The target is an adhesin biosynthesis transcription regulatory family protein from Serratia.

Target sequence: MPYQLRNAKLKPGKLTEEHFWLLIEISSMHSEKVILALKDYLVFGFTRKHVVERYGVNNGYFSLSLARLANVNKVVLKLIPYYQESHNKNQGGLTVSKN

Starting binder: QAADSEIYEEFKTMLLRFIEKFSEKGGAEEAIKAVNRLLEKISKYSDAEEIAKIVEKDLKKFLKDLGYDEKEAEKWYLDFVEELEEEEE

Backbone model:
């Protein structure tokens, strides 16, 4: 239930591209430069220094944007139990039998 | 226009955390005054990169006014912004 050992923290190179874009969509983030910098960092594992220099993003704004995605991810993790109670998605392809 | 209030609120949160860095050490009153002036200044802008540049410049200036040299202020600022990315335990 509560996050442990920074489970909500977004680590470089650990996100799939699909996961990244869902977080971007939820966050309503719009800056193309920042989004590309975050993608290179979170999906492809480039260093912070590399991505901020490559895309011309201010270090402070990059940090705020990363913190915003981390907070979105934290809230999503807190929501999971509510969807598992309703949907049984953990059963992976188990047939829903009632008609 | 008002669609940029989310950007402003993010920088406001950052600046409030900046004040917190001085709460025990001393200089909090000066930090509060500097942050209040900075909040008024950035309220006139809507572009996040412009705001970020203004904030970086003014926070580094505040640090130098407290006695940090150029290198110390730069390192302090970079450490501070990177800290924003981590959840506090």
């Amino acid at each position: 239930m509560p996050y442990q050992l920074r489970n909500a923290k977004l680590k470089p190179g650990k996100l799939t591209e699909e996961h990244f874009w869902l977080l971007i969509e939820i966050s309503s983030m719009h800056s193309e430069k920042v989004i590309l910098a975050l993608k290179d960092y979170l999906v492809f594992g480039f260093t912070r220094k590399h991505v901020v220099e490559r895309y011309g993003v201010n270090n402070g704004y990059f940090s705020l944007s990363l913190a915003r995605l981390a907070n979105v991810n934290k809230v999503v993790l807190k929501l999971i139990p509510y969807y598992q109670e309703s949907h049984n998605k953990n059963q992976g392809g188990l047939t829903v039998s009632k008609n | 226009q008002a669609a940029d209030s989310e950007i402003y609120e993010e920088f406001k949160t950052m600046l409030l955390r900046f004040i917190e860095k001085f709460s025990e050490k001393g200089g909090a009153e000066e930090a509060i005054k500097a942050v209040n002036r900075l909040l008024e200044k950035i309220s006139k802008y809507s572009d996040a990169e412009e705001i970020a540049k203004i904030v970086e410049k003014d926070l580094k200036k505040f640090l130098k006014d407290l006695g940090y040299d150029e290198k110390e202020a730069e390192k302090w600022y970079l450490d501070f912004v990177e800290e924003l990315e981590e959840e506090e335990e």

All structures and outcomes here were predicted by computation, and none was measured.

The first mutant was E49H. Per the model, binding moved sharply downward relative to the starting design. The binder's E49, on helix 3, had rested against the target's V57, N58 and Y61 and hydrogen-bonded to the N58 backbone. With histidine there, the binder could not be placed reliably. In this setting the glutamate apparently helped to seat helix 3, and the starting design remained the incumbent.

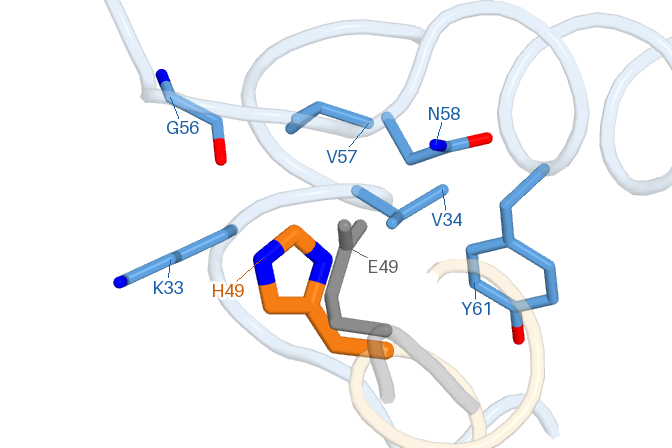
E49H beside the target's K33, V57, N58 and Y61, with the old side chain gray, the new one orange and target residues blue. Each close-up shows one of several predicted models, with close polar atoms joined by dashes; the discussion ignores those that don't recur across predictions.

For M14V, the predicted result was a loss of binding relative to the incumbent. Valine on helix 1 still met the target's L64, as methionine had. That leucine gained a contact with the binder's E10 and lost one with its L84. Valine's branched side chain may have fitted awkwardly in the helix and shifted the packing. The swap was dropped.

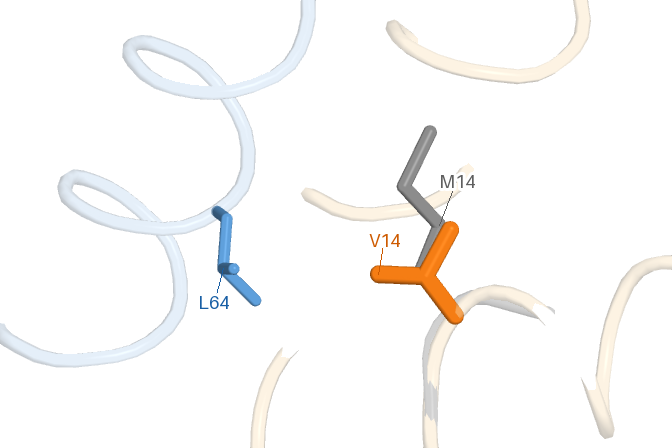
M14V beside the target's L64.

With E49R+L78H+E86D, predicted binding went down steeply. Besides E49, the swaps replaced the binder's L78, which lay against the target's N59, and E86, which formed a salt bridge with the target's K9. No dependable complex emerged. Charge reversal near the target's K33 was one possible cause, but the simultaneous swaps could not be separated, and none was kept.

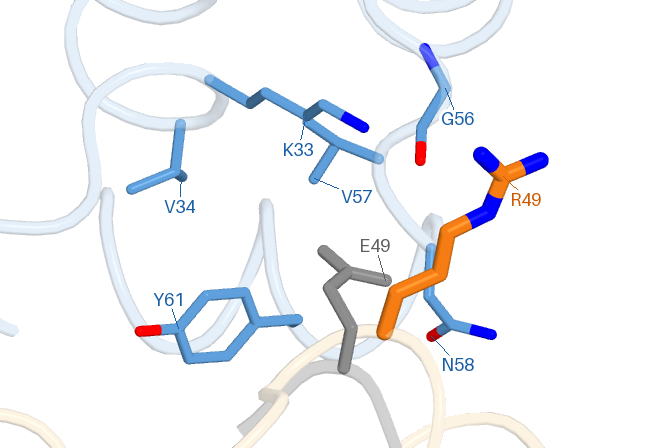
E49R near the target's K33, V57, N58 and Y61.

When the binder took on V81P, its expected engagement with the target was severely impaired. V81, on helix 4, had covered the target's N59 and G60 and made a backbone hydrogen bond to S63. Proline lacks an amide hydrogen and tends to kink a helix from within, which probably explained why the mutant found no settled position. Valine stayed.

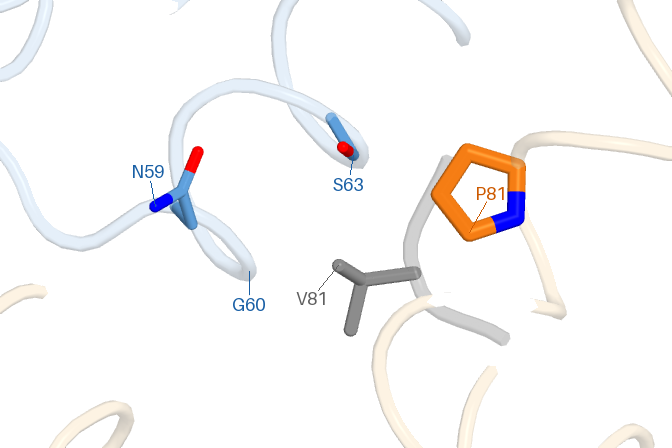
V81P, laid onto the earlier design's pose, near the target's N59, G60 and S63.

After E49S, modelled binding moved far downward, and the placement was again uncertain. Serine can form hydrogen bonds, but it was probably too short to replace the glutamate's contacts with the target's V57, N58 and Y61. The incumbent stood.

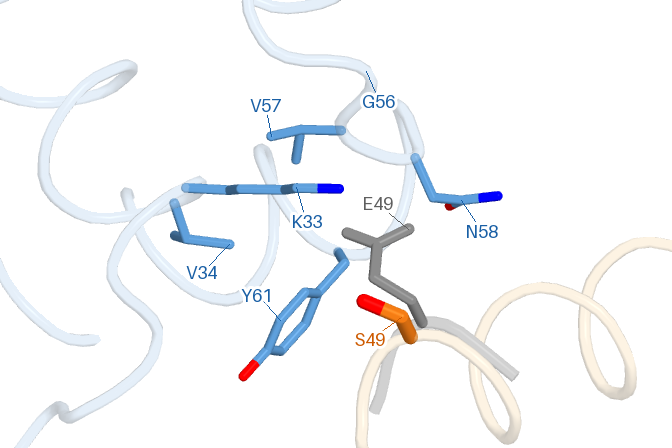
E49S near the target's V57, N58 and Y61.

For E6L+A48P+K53D, the computed result was a gain in binding over the incumbent. The binder's E6 gave up a salt bridge with the target's R68, and leucine made no lasting contact in its place. P48 lay against the target's Y61 as alanine had; proline is much easier to accommodate near the start of a helix, as here in helix 3. The binder's K53 had only grazed the target's N58, whereas D53 hydrogen-bonded to it. That bond was a plausible source of the gain, though no mutant isolated it. All three swaps were carried forward.

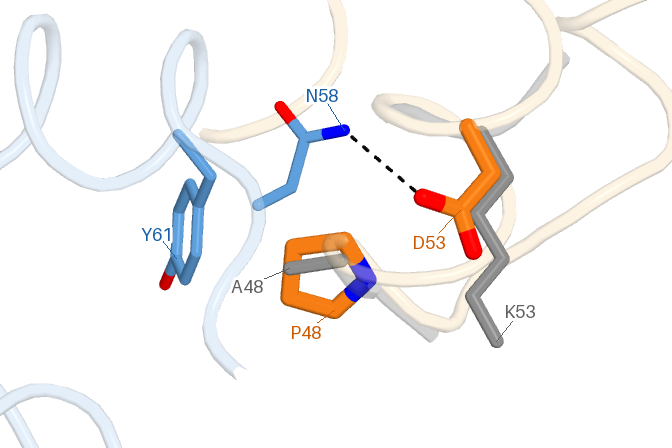
A48P and K53D beside the target's Y61 and N58.

With E10D+E87D, predicted binding stayed put. The binder's D10 kept the salt bridge that E10 had made with the target's R68, while D87 formed one with the target's K74, which E87 had scarcely reached. An extra charge pair need not bring a net benefit, perhaps because exposed charges are already well served by water. Neither swap was adopted.

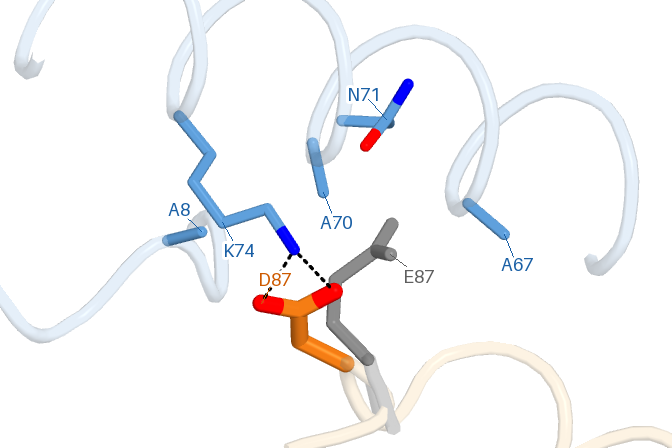
E87D near the target's A70, N71 and K74.

On taking E49F+E88D, the binder was expected to engage the target less well. Phenylalanine kept contact with the target's Y61 and reached S31, K33 and V34, but lost V57 and the hydrogen bond to the N58 backbone. Neither acid at binder position 88 held a stable contact. The ring's packing may not have repaid the lost hydrogen bond, although E88D could also have contributed. Both were discarded.

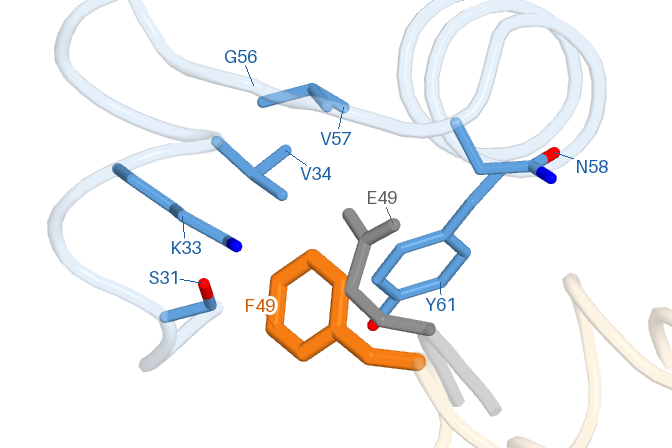
E49F among the target's S31, K33, V34, N58 and Y61.

After E49H+E82I, modelled binding moved upward. H49 gave up the glutamate's contacts with the target's V57 and N58, but hydrogen-bonded to S31 and lay against K33 and Y61. On helix 4, I82 lost the salt bridge that E82 had made with the target's R48 while still touching that side chain. The binder's Y77 also gained hydrogen bonds to the target's N58 and the backbone of G60. This mutant became the incumbent.

The same histidine had fared very poorly in the starting design. Now it was accompanied by I82 and by L6, P48 and D53, so its value evidently depended on context. One possibility was that D53 had made the bond from position 49 to the target's N58 dispensable.

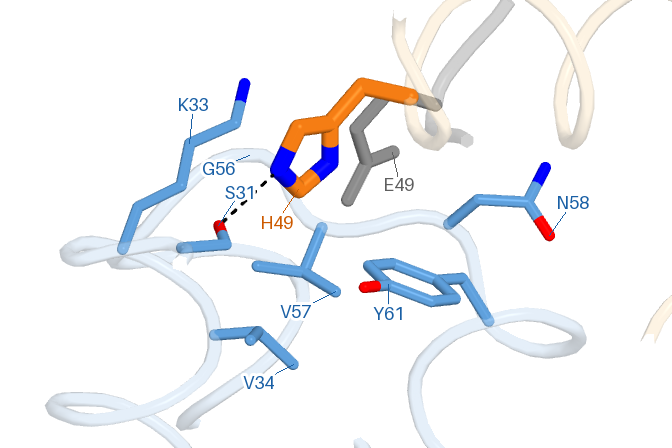
E49H beside the target's S31, K33, N58 and Y61.

For P48I+E56S+E87Y, the predicted result was a heavy loss of binding. The binder's P48 had sat against the target's Y61, E56 had hydrogen-bonded to N58, and E87 had only brushed A8 and K74. The mutant gave no trustworthy arrangement. Crowding at Y61 or a serine too short to reach N58 could each have been responsible, and the swaps were set aside.

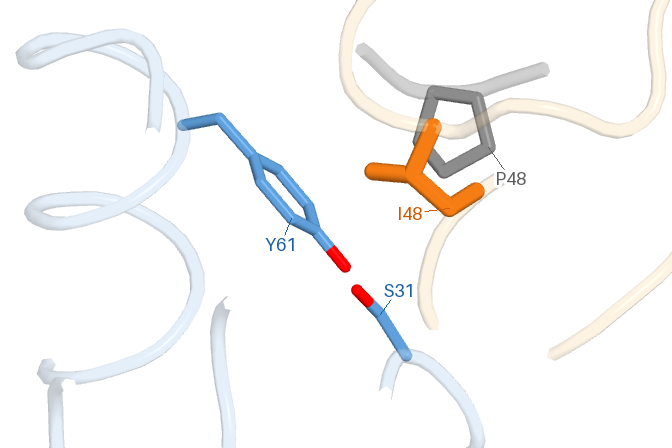
P48I near the target's S31 and Y61.

With L78N+I82K+E89I, predicted binding went down. The binder's N78 barely reached the target's N59, where leucine had packed, and K82 made only glancing contact with the target's R48 and S63. Position 89 held no stable contact before or after. The binder's A52 gained contact with the target's Y61, but Y77 lost its hydrogen bonds. Weaker nonpolar packing along helix 4, and a positive charge beside an arginine, were likely causes. The incumbent was unchanged.

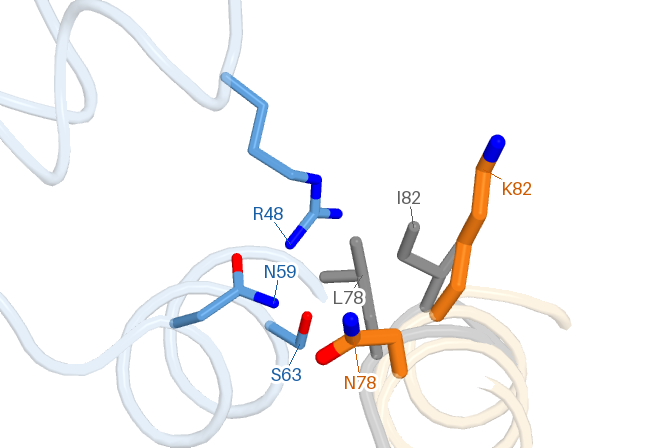
I82K and L78N near the target's R48, N59 and S63.

Given L78D+I82K, the binder's expected engagement was greatly impaired. D78 and K82 hardly met the target's N59 and R48, and the binder's Y77 again lost its hydrogen bonds. The larger drop suggested that aspartate suited position 78 even less than asparagine, since a charge is costly to shield from water. This mutant also lacked E89I, however, so the comparison was imperfect. It too was dropped.

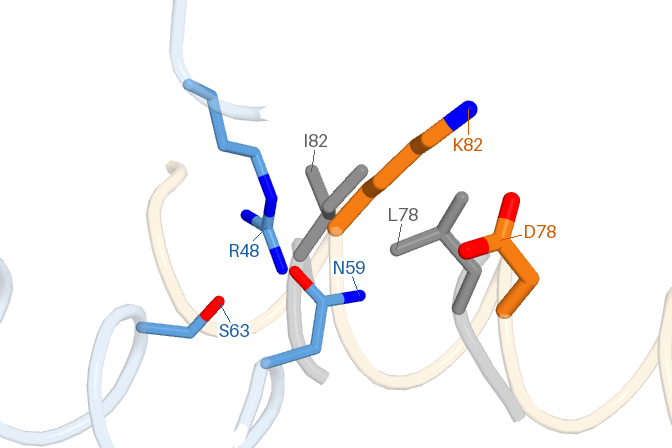
L78D and I82K near the target's R48, N59 and S63.

After Y77S alone, modelled binding moved far downward, leaving no reliable placement. The tyrosine had reached from helix 4 to the target's N58 and the G60 backbone. Serine kept a hydroxyl but lacked the ring that carried it so far, and may also have left a cavity in the binder. Tyrosine was retained.

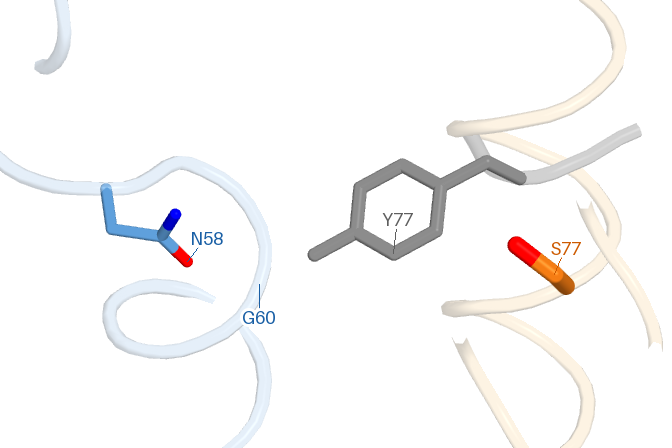
Y77S near the target's N58 and G60.

For E56N, the computed result was a loss of binding. The binder's E56 had hydrogen-bonded to the target's N58, which the shorter, neutral asparagine only skimmed. The hydrogen bonds from the binder's Y77 disappeared as well, suggesting that the polar contacts around N58 supported one another. Glutamate stayed.

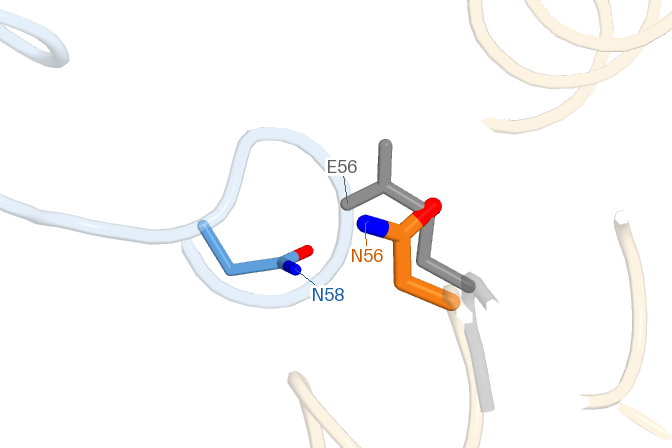
E56N beside the target's N58.

With M14A, predicted binding stayed about level. Alanine hardly reached the target's L64, but the binder's E10 moved against it, and I7 made contact with the target's Y61 as F11 lost it. Helix 1 seemed able to compensate. Since alanine favors helices and valine does so less, the earlier M14V loss probably reflected shape or helix preference more than reduced size. The incumbent kept methionine.

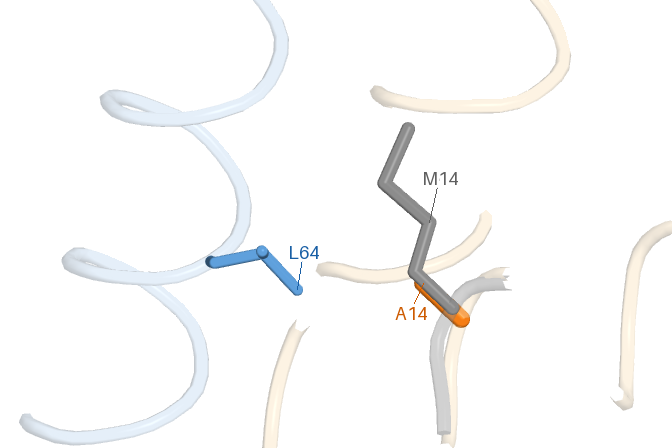
M14A beside the target's L64.

With E56N+V81H+E85F in place, engagement was expected to be badly impaired, and no credible complex was found. E56N had already been unfavorable alone. The binder's V81 had fitted closely against the target's N59, G60 and S63, where histidine may have been too bulky. Its E85 had formed a salt bridge with the target's R48 and a hydrogen bond to S63, while touching L66; phenylalanine could supply neither polar interaction. Blame could not be apportioned, and none of the swaps was kept.

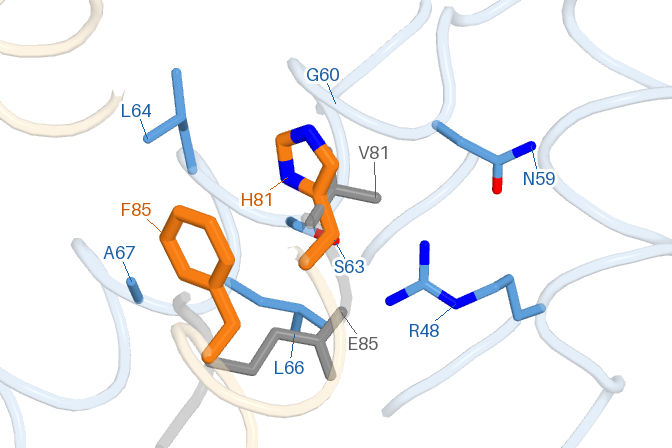
E85F and V81H, laid onto the earlier design's pose, near the target's R48, N59, G60, S63 and L66.

After E88L, modelled binding moved upward. At the end of helix 4, E88 had only grazed the target's K74. Leucine settled against the target's A67, and a backbone hydrogen bond formed with N71. Elsewhere, the binder's D4 gained a salt bridge with the target's R68, I7 met Y61, and E10 met L64, while the binder's L84 lost contact with L64. Covering a small nonpolar patch probably anchored the helix end and adjusted the whole fit. The swap was kept.

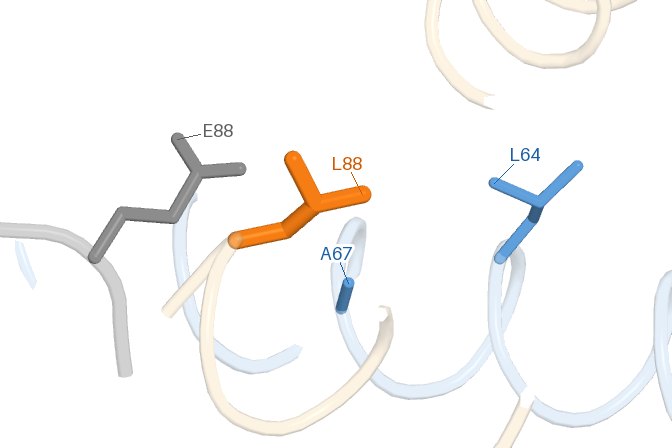
E88L near the target's L64 and A67, with the old binder laid onto the new pose.

This last mutant was the best overall. It carried E6L+A48P+E49H+K53D+E82I+E88L, had a confidently modelled interface, and was predicted to bind far better than the starting design.

Final binder: QAADSLIYEEFKTMLLRFIEKFSEKGGAEEAIKAVNRLLEKISKYSDPHEIADIVEKDLKKFLKDLGYDEKEAEKWYLDFVIELEEELE

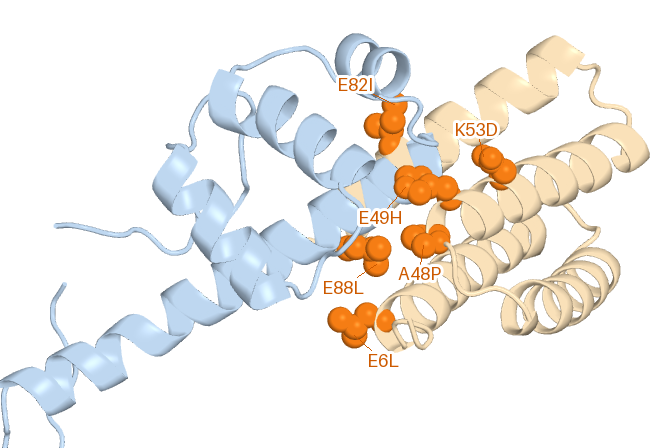
The whole final complex, with the target pale blue, the binder pale orange and side chains that differ from the start as orange spheres.

The predictions favored a binder that surrounded the target's N58 with hydrogen-bonding partners: aspartate at 53, glutamate at 56 and tyrosine at 77, which also reached the G60 backbone. Along helix 4, they favored nonpolar side chains, with L78 and a compact V81 over the target's N59 and G60, I82 against R48, and L88 against A67. The binder's E85 supplied the charge pair with R48 and a hydrogen bond to S63, though it was never tested alone.

The target's Y61 and L64 were covered by the binder's I7, F11, M14 and P48, with alanine tolerated at 14, while acids at 4 and 10 paired with the target's R68. Position 49 appeared to need a polar side chain with enough reach: glutamate in the starting design, and histidine only alongside other swaps. The predictions disfavored proline within helix 4, valine at 14 and shorter side chains at 56 or 77. They also went against mutants combining a polar residue at 78 with lysine at 82, or placing bulky rings at both 81 and 85.